Designing a helical minibinder for a WXG100 protein

A phenylalanine, with its flat, water-avoiding ring, lies amid the helical binding site of this target, a WXG100 family type VII secretion target from Catenulispora.

The target sequence is: MVSNINIDSDQINTATTTLNKAVGDIPQQLNNLLNAVNNLLGSKEGGLFLSQSSPAFQTAYKNFNDSLVAAVQTIGSFSQQFTSIANSINGMDESIAKSINGK

The starting binder is: NDEEEEEEEVRFEARIFAKLKKYSPSIDKGTTKATLKLLRKSASNGEALLAPLRALLASDPGSDKIKKIISMVKSIMRNINFLIVLLSAAQ

Predicted structure:
């Protein structure tokens, strides 16, 4: 029981941290992508030919960015629910350990 | 390899998130479904973005700028797919 409590708490904390990292990384990744896309579209090597083909690419990029921003905003609230559950489980594990020792 | 190692980490973490769902029946299945719908839409839009980029690279195979953008989109797509797997396990 005691060793199972510790293992579960560490696993839950690691998974929650990994989730929060993925959610937090995406806005910076999108900003870096925006900079790279602007560099491509504004490059002298791009010329008029790339400008003629770039509207379809820009539309696809906008759709990708907008849908992902919406997803991240929604998942942030969900991530907070999982973090709260993980904290509650960690507190329950501590309470159980205290009851075994102190009761 | 790096991709295989990352996929194993995602599966392990998905199993942990399934345990979180077990401990809290209050997780809203409607909210999870809505989030998954948005993530799957983002994944679809990411594939739609990669297709013209790959076509552009095929016509200019030496373009470091196109290669970099493809790599960056693929990196974001890995994060999207990771989140889809985790939330699907919690559903």
């Amino acid at each position: 029981m005691v060793s199972n409590i510790n293992i579960d708490s560490d696993q839950i904390n690691t998974a929650t941290t990994t989730l929060n990292k993925a959610v937090g990384d995406i806005p910076q990744q999108l900003n870096n992508l925006l900079n790279a896309v602007n560099n491509l579209l504004g490059s002298k090597e791009g010329g008029l030919f790339l400008s003629q083909s770039s509207p379809a690419f820009q539309t696809a990029y906008k759709n990708f960015n907008d849908s992902l921003v919406a997803a991240v905003q929604t998942i942030g609230s969900f991530s907070q629910q999982f973090t709260s559950i993980a904290n509650s489980i960690n507190g329950m594990d501590e309470s159980i350990a205290k009851s075994i020792n102190g009761k | 390899n790096d991709e295989e190692e990352e996929e194993e980490e995602v599966r392990f973490e998905a199993r942990i998130f399934a345990k979180l769902k077990k401990y809290s029946p209050s997780i809203d299945k409607g909210t999870t479904k809505a989030t998954l719908k948005l993530l799957r839409k983002s994944a679809s839009n990411g594939e739609a973005l990669l297709a013209p980029l790959r076509a552009l690279l095929a016509s200019d195979p030496g373009s470091d700028k196109i290669k970099k953008i493809i790599s960056m989109v693929k990196s974001i797509m890995r994060n999207i797919n990771f989140l889809i797997v985790l939330l699907s396990a919690a559903q």

That phenylalanine is target F64, and it meets helices 2 and 3 of the three-helix binder. All structures and outcomes here come from computation, not measurement. Each candidate adds swaps to the working design, the best so far, and is compared with it. Swaps always name binder residues.

1. Is predicted binding enhanced by K65T+N79Q+I80L? No, it is diminished. All three swaps lie in helix 3. The short threonine loses the hydrogen bond that binder K65 makes to target N39. Binder Q79 still bonds to target Q29 but leaves I26, and binder L80 no longer rests steadily against target F64 and L68. Leucine and isoleucine are the same size but branch differently, which may matter here, though any of these losses could contribute.

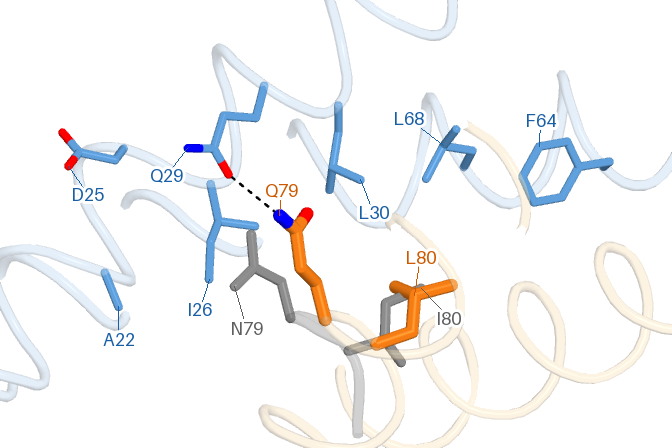
N79Q and I80L near target I26, Q29, F64 and L68, with old side chains gray, new ones orange and target residues blue. These views use one predicted model apiece and draw its polar contacts as dashes; the text counts only contacts that most of the models share.

2. Does I16Q+K41N outperform the working design in predicted binding? No, performance is on par. In helix 1, binder Q16 exchanges packing against target Q11, I12 and A15 for a hydrogen bond to Q11. In helix 2, the shorter N41 only grazes target S67. The new polar bond may offset the lost packing, or these contacts may matter little.

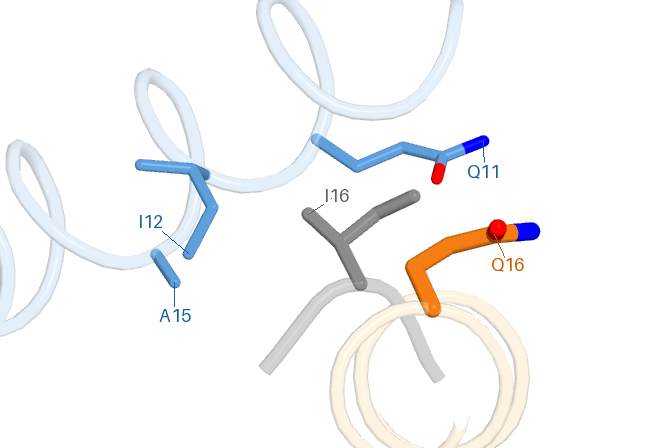
I16Q beside target Q11, I12 and A15.

3. Does I27A+L38V represent an improvement in predicted binding? No, a regression. From the loop after helix 1, binder I27 covers target F78, F82 and I85, a hydrophobic patch that alanine is too short to reach. In helix 2, V38 keeps target A71 but trades A70 and T74 for S67. Uncovering the patch is a plausible cause, although both side chains shrink together.

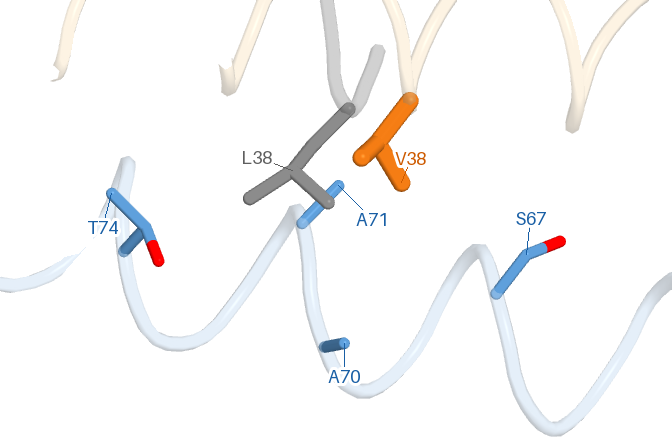
L38V with target S67, A70, A71 and T74.

4. Is modelled binding enhanced by L53I+L56N? No, it is essentially unaltered. In helix 2, binder I53 meets target F57 just as leucine does. Binder N56 meets target F49 and turns a glancing contact with S53 into a hydrogen bond. A polar group gives up bonds to water when it finds a partner, so the net gain can be negligible.

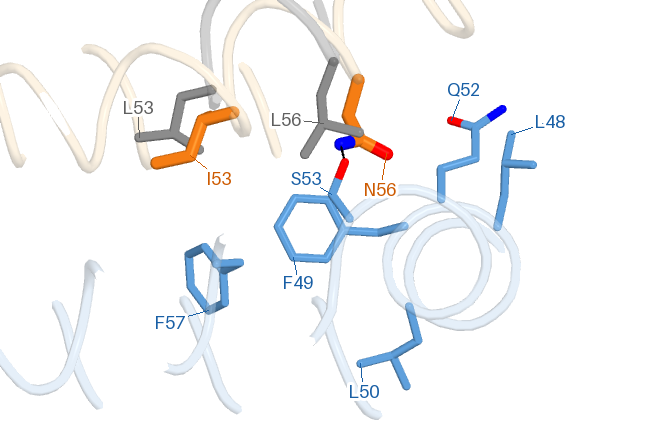
L53I and L56N near target F49, S53 and F57.

5. Is F12Y+L49T+F82L predicted to bind better than the working design? No, the two are level. Binder Y12 in helix 1 slips off target Q11, and binder L82 in helix 3 loses target A22 and scarcely reaches T18. In helix 2, T49 keeps target F57, A60 and Y61 but misses F64. These positions seem to tolerate thinner packing.

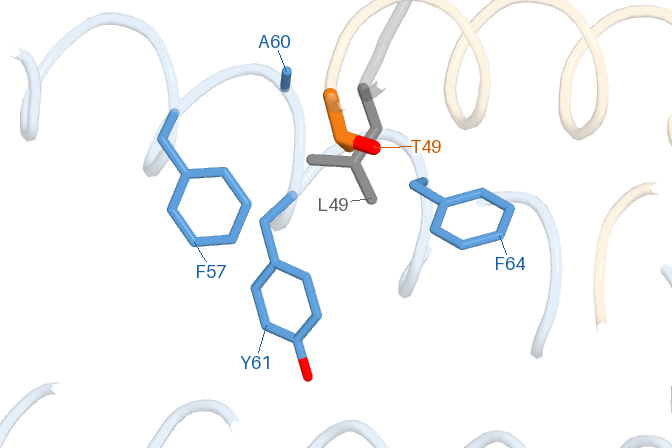
L49T facing target F57, A60, Y61 and F64.

6. Does F12T+Y23I bring a predicted improvement? No, binding is modelled as neither better nor worse. Helix 1 gives up two aromatic rings, and with them the contacts of binder F12 with target Q11 and binder Y23 with target I89. Neither replacement finds a lasting partner, which suggests that these rings contribute little.

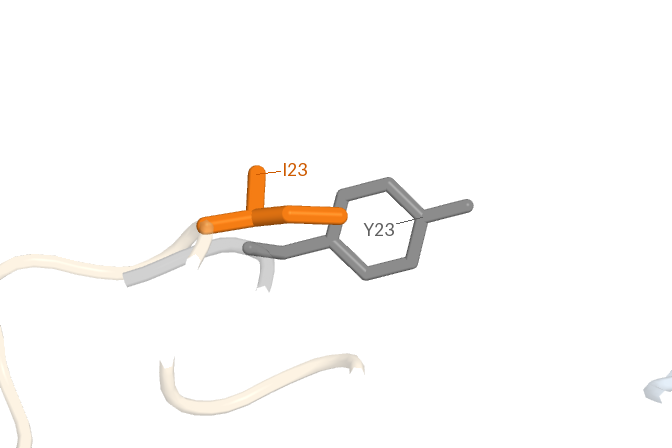
Y23I, with the old binder laid onto the new pose and no target residue near enough to draw.

7. Is computed binding strengthened by L39F+G46F+L83I? No, it is weakened. In helix 2, binder F39 moves from target A71 to I75, and F46 reaches target L68 where glycine merely brushes F64. In helix 3, I83 leaves target I75 and gains L19 and V23. Meanwhile binder S42 loses its hydrogen bonds to target S67. Two added rings may crowd helix 2 out of its close fit.

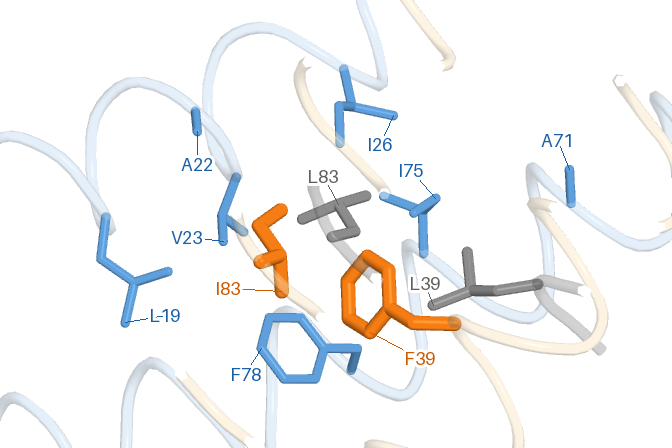
L39F and L83I among target L19, A22, V23, A71 and I75.

8. Is L38K+L56M+L87M expected to outperform the working design? Yes, it comes out ahead, and all three swaps are carried forward. Binder K38 lies against target A70 and A71, though no longer T74; lysine's carbon stem can pack while its charged tip stays in water. Binder M56 reaches target F49, and M87 in helix 3 retains target I75 and F78. Binder P52 and A90 also gain contact with target F57 and F78, respectively. Flexible methionines may suit these aromatic surfaces, but no swap can be credited alone.

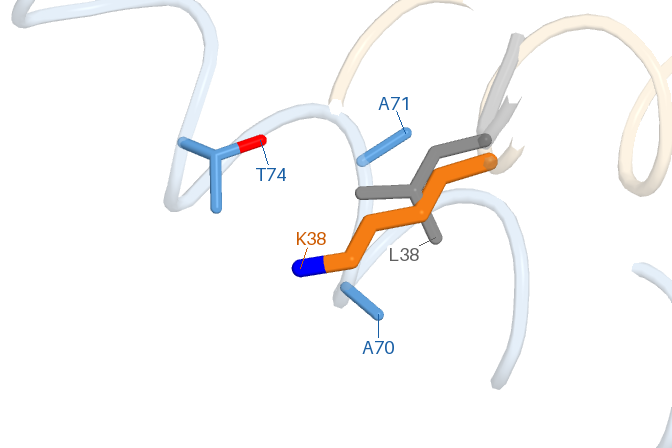
L38K alongside target A70, A71 and T74.

9. Does I69L+I76L improve predicted binding? No, it makes no real difference. In helix 3, binder L69 covers the same target A36, V37 and L40 as isoleucine. Binder L76 keeps target Q29 and F64 while exchanging L33 for I26. This hydrophobic stretch appears to accept either branching pattern.

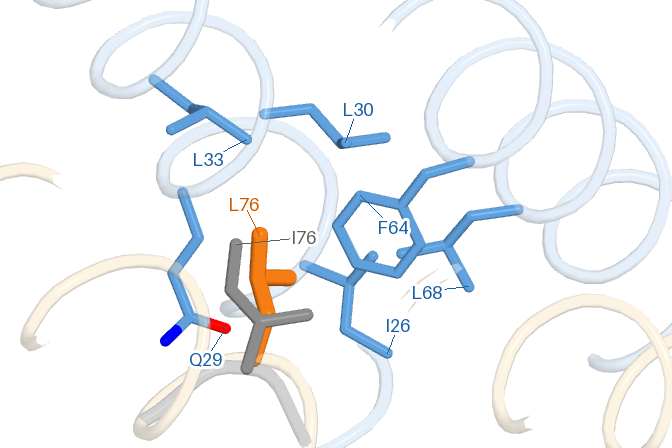
I76L among target I26, Q29, L33 and F64.

10. Is predicted binding enhanced by F17M+P52I? Yes, it is enhanced, and both swaps join the working design. Binder I52 adds target A56 to the F57 contact made by proline. It also restores a backbone hydrogen-bond donor that proline lacks, which could steady helix 2. Binder D60 now meets target F49 and no longer sits near the like charge of target E45. In helix 1, M17 gives up the ring's contacts with target A15, L19 and F82. The contacts make P52I the more tempting explanation, but it is not tested alone.

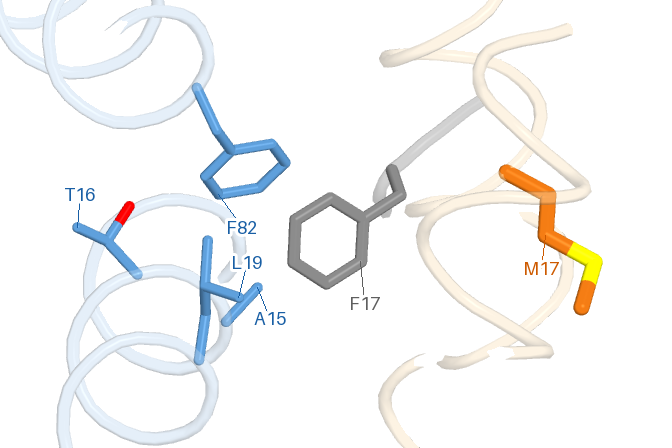
F17M near target A15, T16, L19 and F82.

11. Does L20M+K65E beat the working design in modelled binding? No, they are on par. Binder M20 in helix 1 rests on target F82, as leucine does. Binder E65 reverses a charge, loses the hydrogen bond to target N39 and only skims L40. That bond therefore looks dispensable, and less likely to explain the decline in candidate 1.

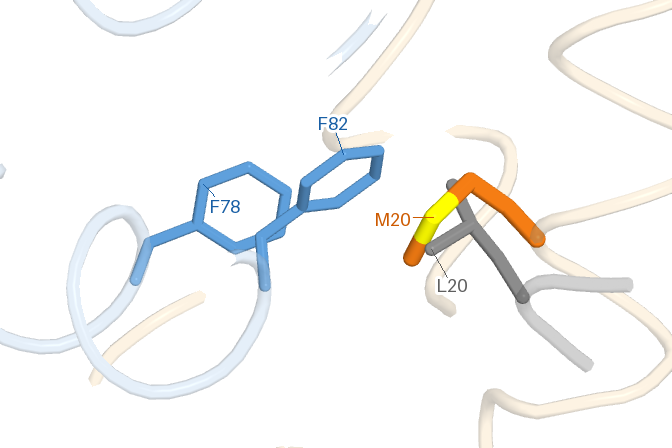
L20M beside target F78 and F82.

12. Does L49F+G62A amount to a predicted improvement? No, the result is neither better nor worse. Binder F49 keeps target F57, A60 and Y61 but loses F64, much as threonine does, and binder L53 comes off target F57. A ring evidently adds nothing over leucine here. Position 62, in the loop before helix 3, has no lasting target contact as glycine or alanine.

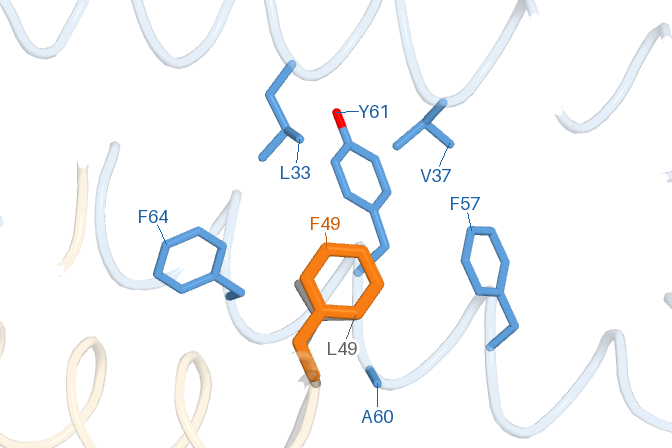
L49F against target F57, A60, Y61 and F64.

13. Is binding expected to be enhanced by G46S+L83F+A90R? No, it is predicted to diminish. Binder S46 presses on target F64, and F83 adds target L19 and V23 to A22 and I75. Near the end of helix 3, the charged R90 largely loses alanine's contact with target F78. More contact need not mean a better fit. As in candidate 7, both G46 and L83 are replaced, so either or both may be sensitive to shape.

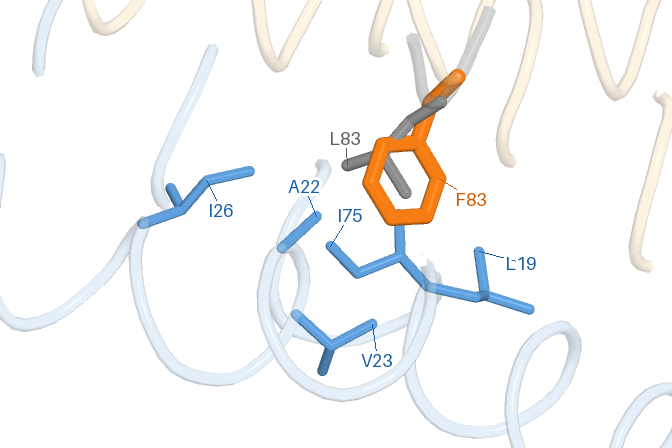
L83F among target L19, A22, V23 and I75.

14. Does L20A+I27M+S42G outperform the working design in predicted binding? No, it underperforms. Binder A20 still touches target F82 and gains I85, while M27 keeps target F78 and I85 and adds F82. The clearest loss is in helix 2, where G42 gives up serine's hydrogen bonds and close packing with target S67 and L68. Glycine also tends to loosen helices, although the other swaps may share the blame.

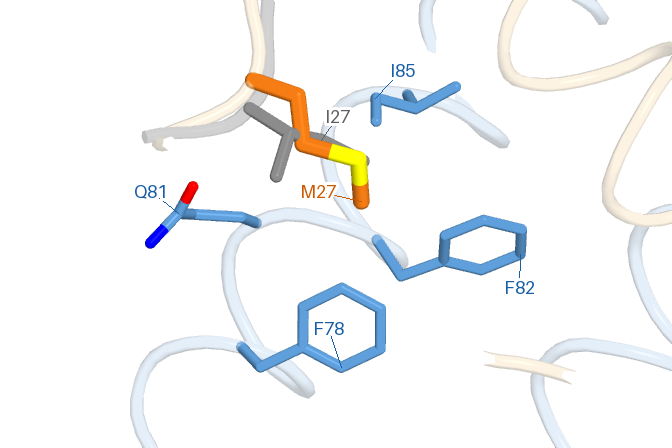
I27M near target F78, Q81, F82 and I85.

15. Does S42A+G62A+I76L represent a gain in computed binding? No, nor a loss. Binder A42 cannot make serine's hydrogen bonds, yet still nestles against target S67 and L68. Binder A62 stays clear of the target, and L76 again trades target L33 for I26. Set beside the glycine result, this suggests that a small, snug side chain at position 42 matters more than its hydroxyl.

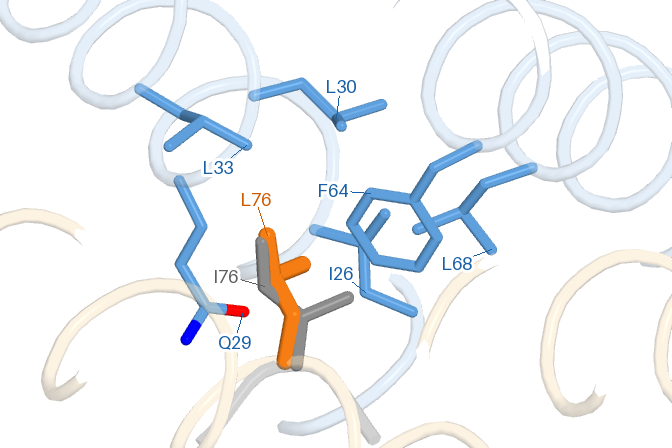
I76L with target I26, Q29, L33 and F64.

16. Is modelled binding enhanced by I27E+M72I+N79W? No, it is diminished. Binder E27 puts a charge beside target F78 and loses I85, while the backbone of binder D28 loses its hydrogen bond to target Q81. In helix 3, I72 keeps target N32 and L33 but drops A36. Binder W79 still meets target A22 and I26 but does not bond to Q29. A charge on a hydrophobic patch and a lost polar partner are both plausible costs.

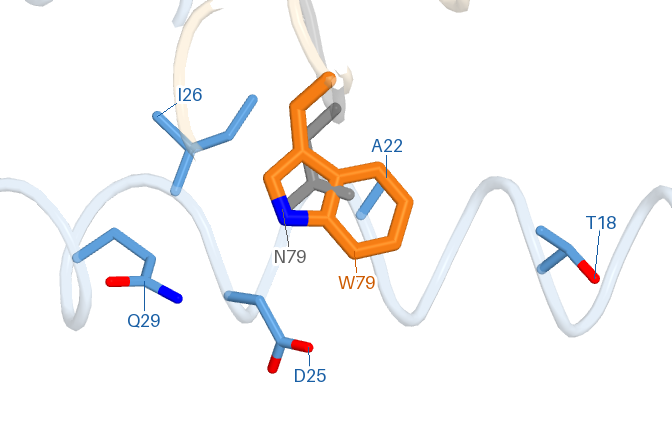
N79W near target A22, D25, I26 and Q29.

17. Is E13T+T35G+G62A predicted to do better than the working design? No, it does about as well. In helix 2, binder G35 loses threonine's hydrogen bonds to target T74 and its packing on I75. In helix 1, T13 gains target A15 and T18, and binder E9 now bonds to T18. Binder A62 remains out of contact. Gains on one helix may balance losses on the other.

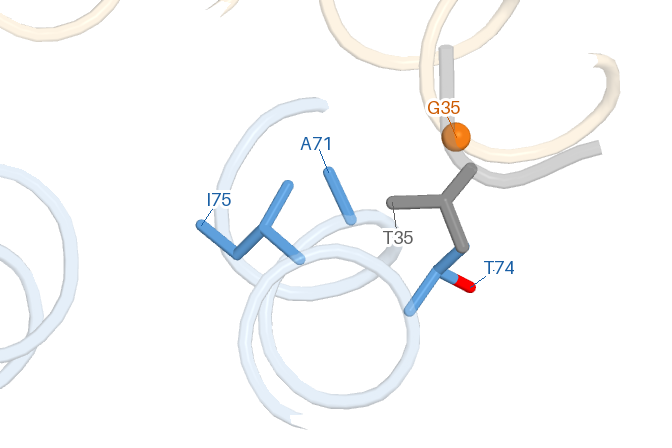
T35G beside target A71, T74 and I75.

18. Does F12Y+L49M+A90L improve on predicted binding? No, it is neither better nor worse. Binder Y12 shifts from target Q11 and T14 to N4 and I7. Binder M49 preserves leucine's contacts with target F57, A60, Y61 and F64, and L90 adds target F82 to F78. The extra hydrophobic reach brings no evident benefit.

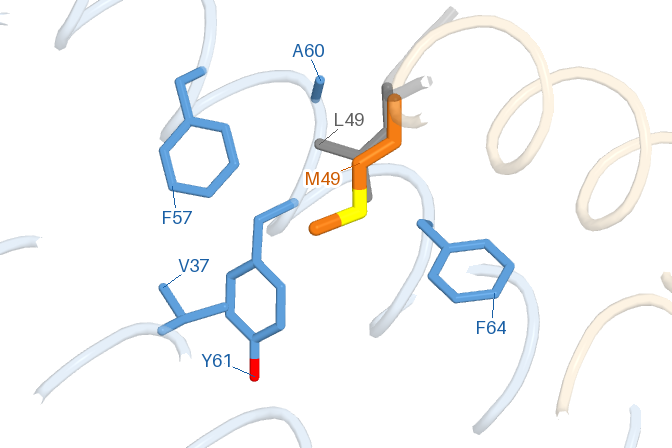
L49M facing target F57, A60, Y61 and F64.

The best design overall is candidate 10, which carries F17M+L38K+P52I+L56M+L87M. It is predicted to bind better than the starting design, and its interface is modelled with confidence.

Its sequence is: NDEEEEEEEVRFEARIMAKLKKYSPSIDKGTTKATLKKLRKSASNGEALLAILRAMLASDPGSDKIKKIISMVKSIMRNINFLIVLMSAAQ

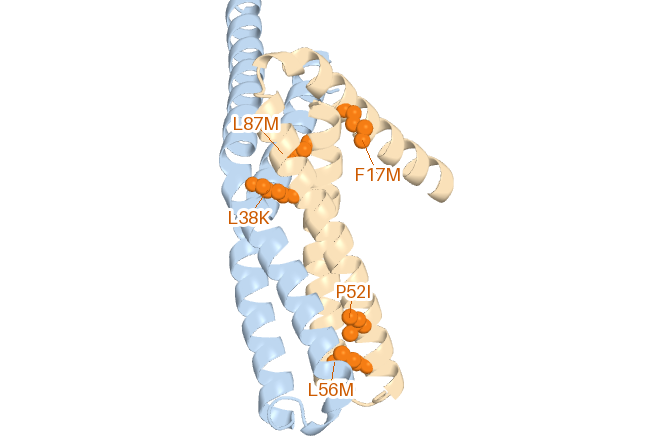
The whole final complex, with the target pale blue, the binder pale orange and side chains that differ from the start as orange spheres.

What does this target want from a binder? The predictions favor a long, closely fitted hydrophobic face. Binder I69, M72, V73, I76 and I80 cover the target surface formed by L33, A36, V37, L40, F64 and L68, with leucine equally acceptable at 69 and 76. Binder I27, L83 and M87 serve the region around target I75, F78 and I85. Around target F57, the favored design uses binder L49, I52, L53 and M56, and position 49 also accepts threonine, phenylalanine or methionine.

Along target S67 to A71, the models favor a small serine or alanine at binder position 42 and a long side chain, such as lysine, at 38. Binder N45 and N79 supply hydrogen bonds to target S67 and Q29, respectively, while the bonds from binder T35, S42 and K65 appear more expendable. Binder positions 12, 23 and 62 offer some freedom.

The predictions argue against glycine at binder position 42 and against replacing binder I27, G46, N79 or L83, since every candidate that does so fares worse. Those swaps always come with others, so each is a caution rather than an established cause.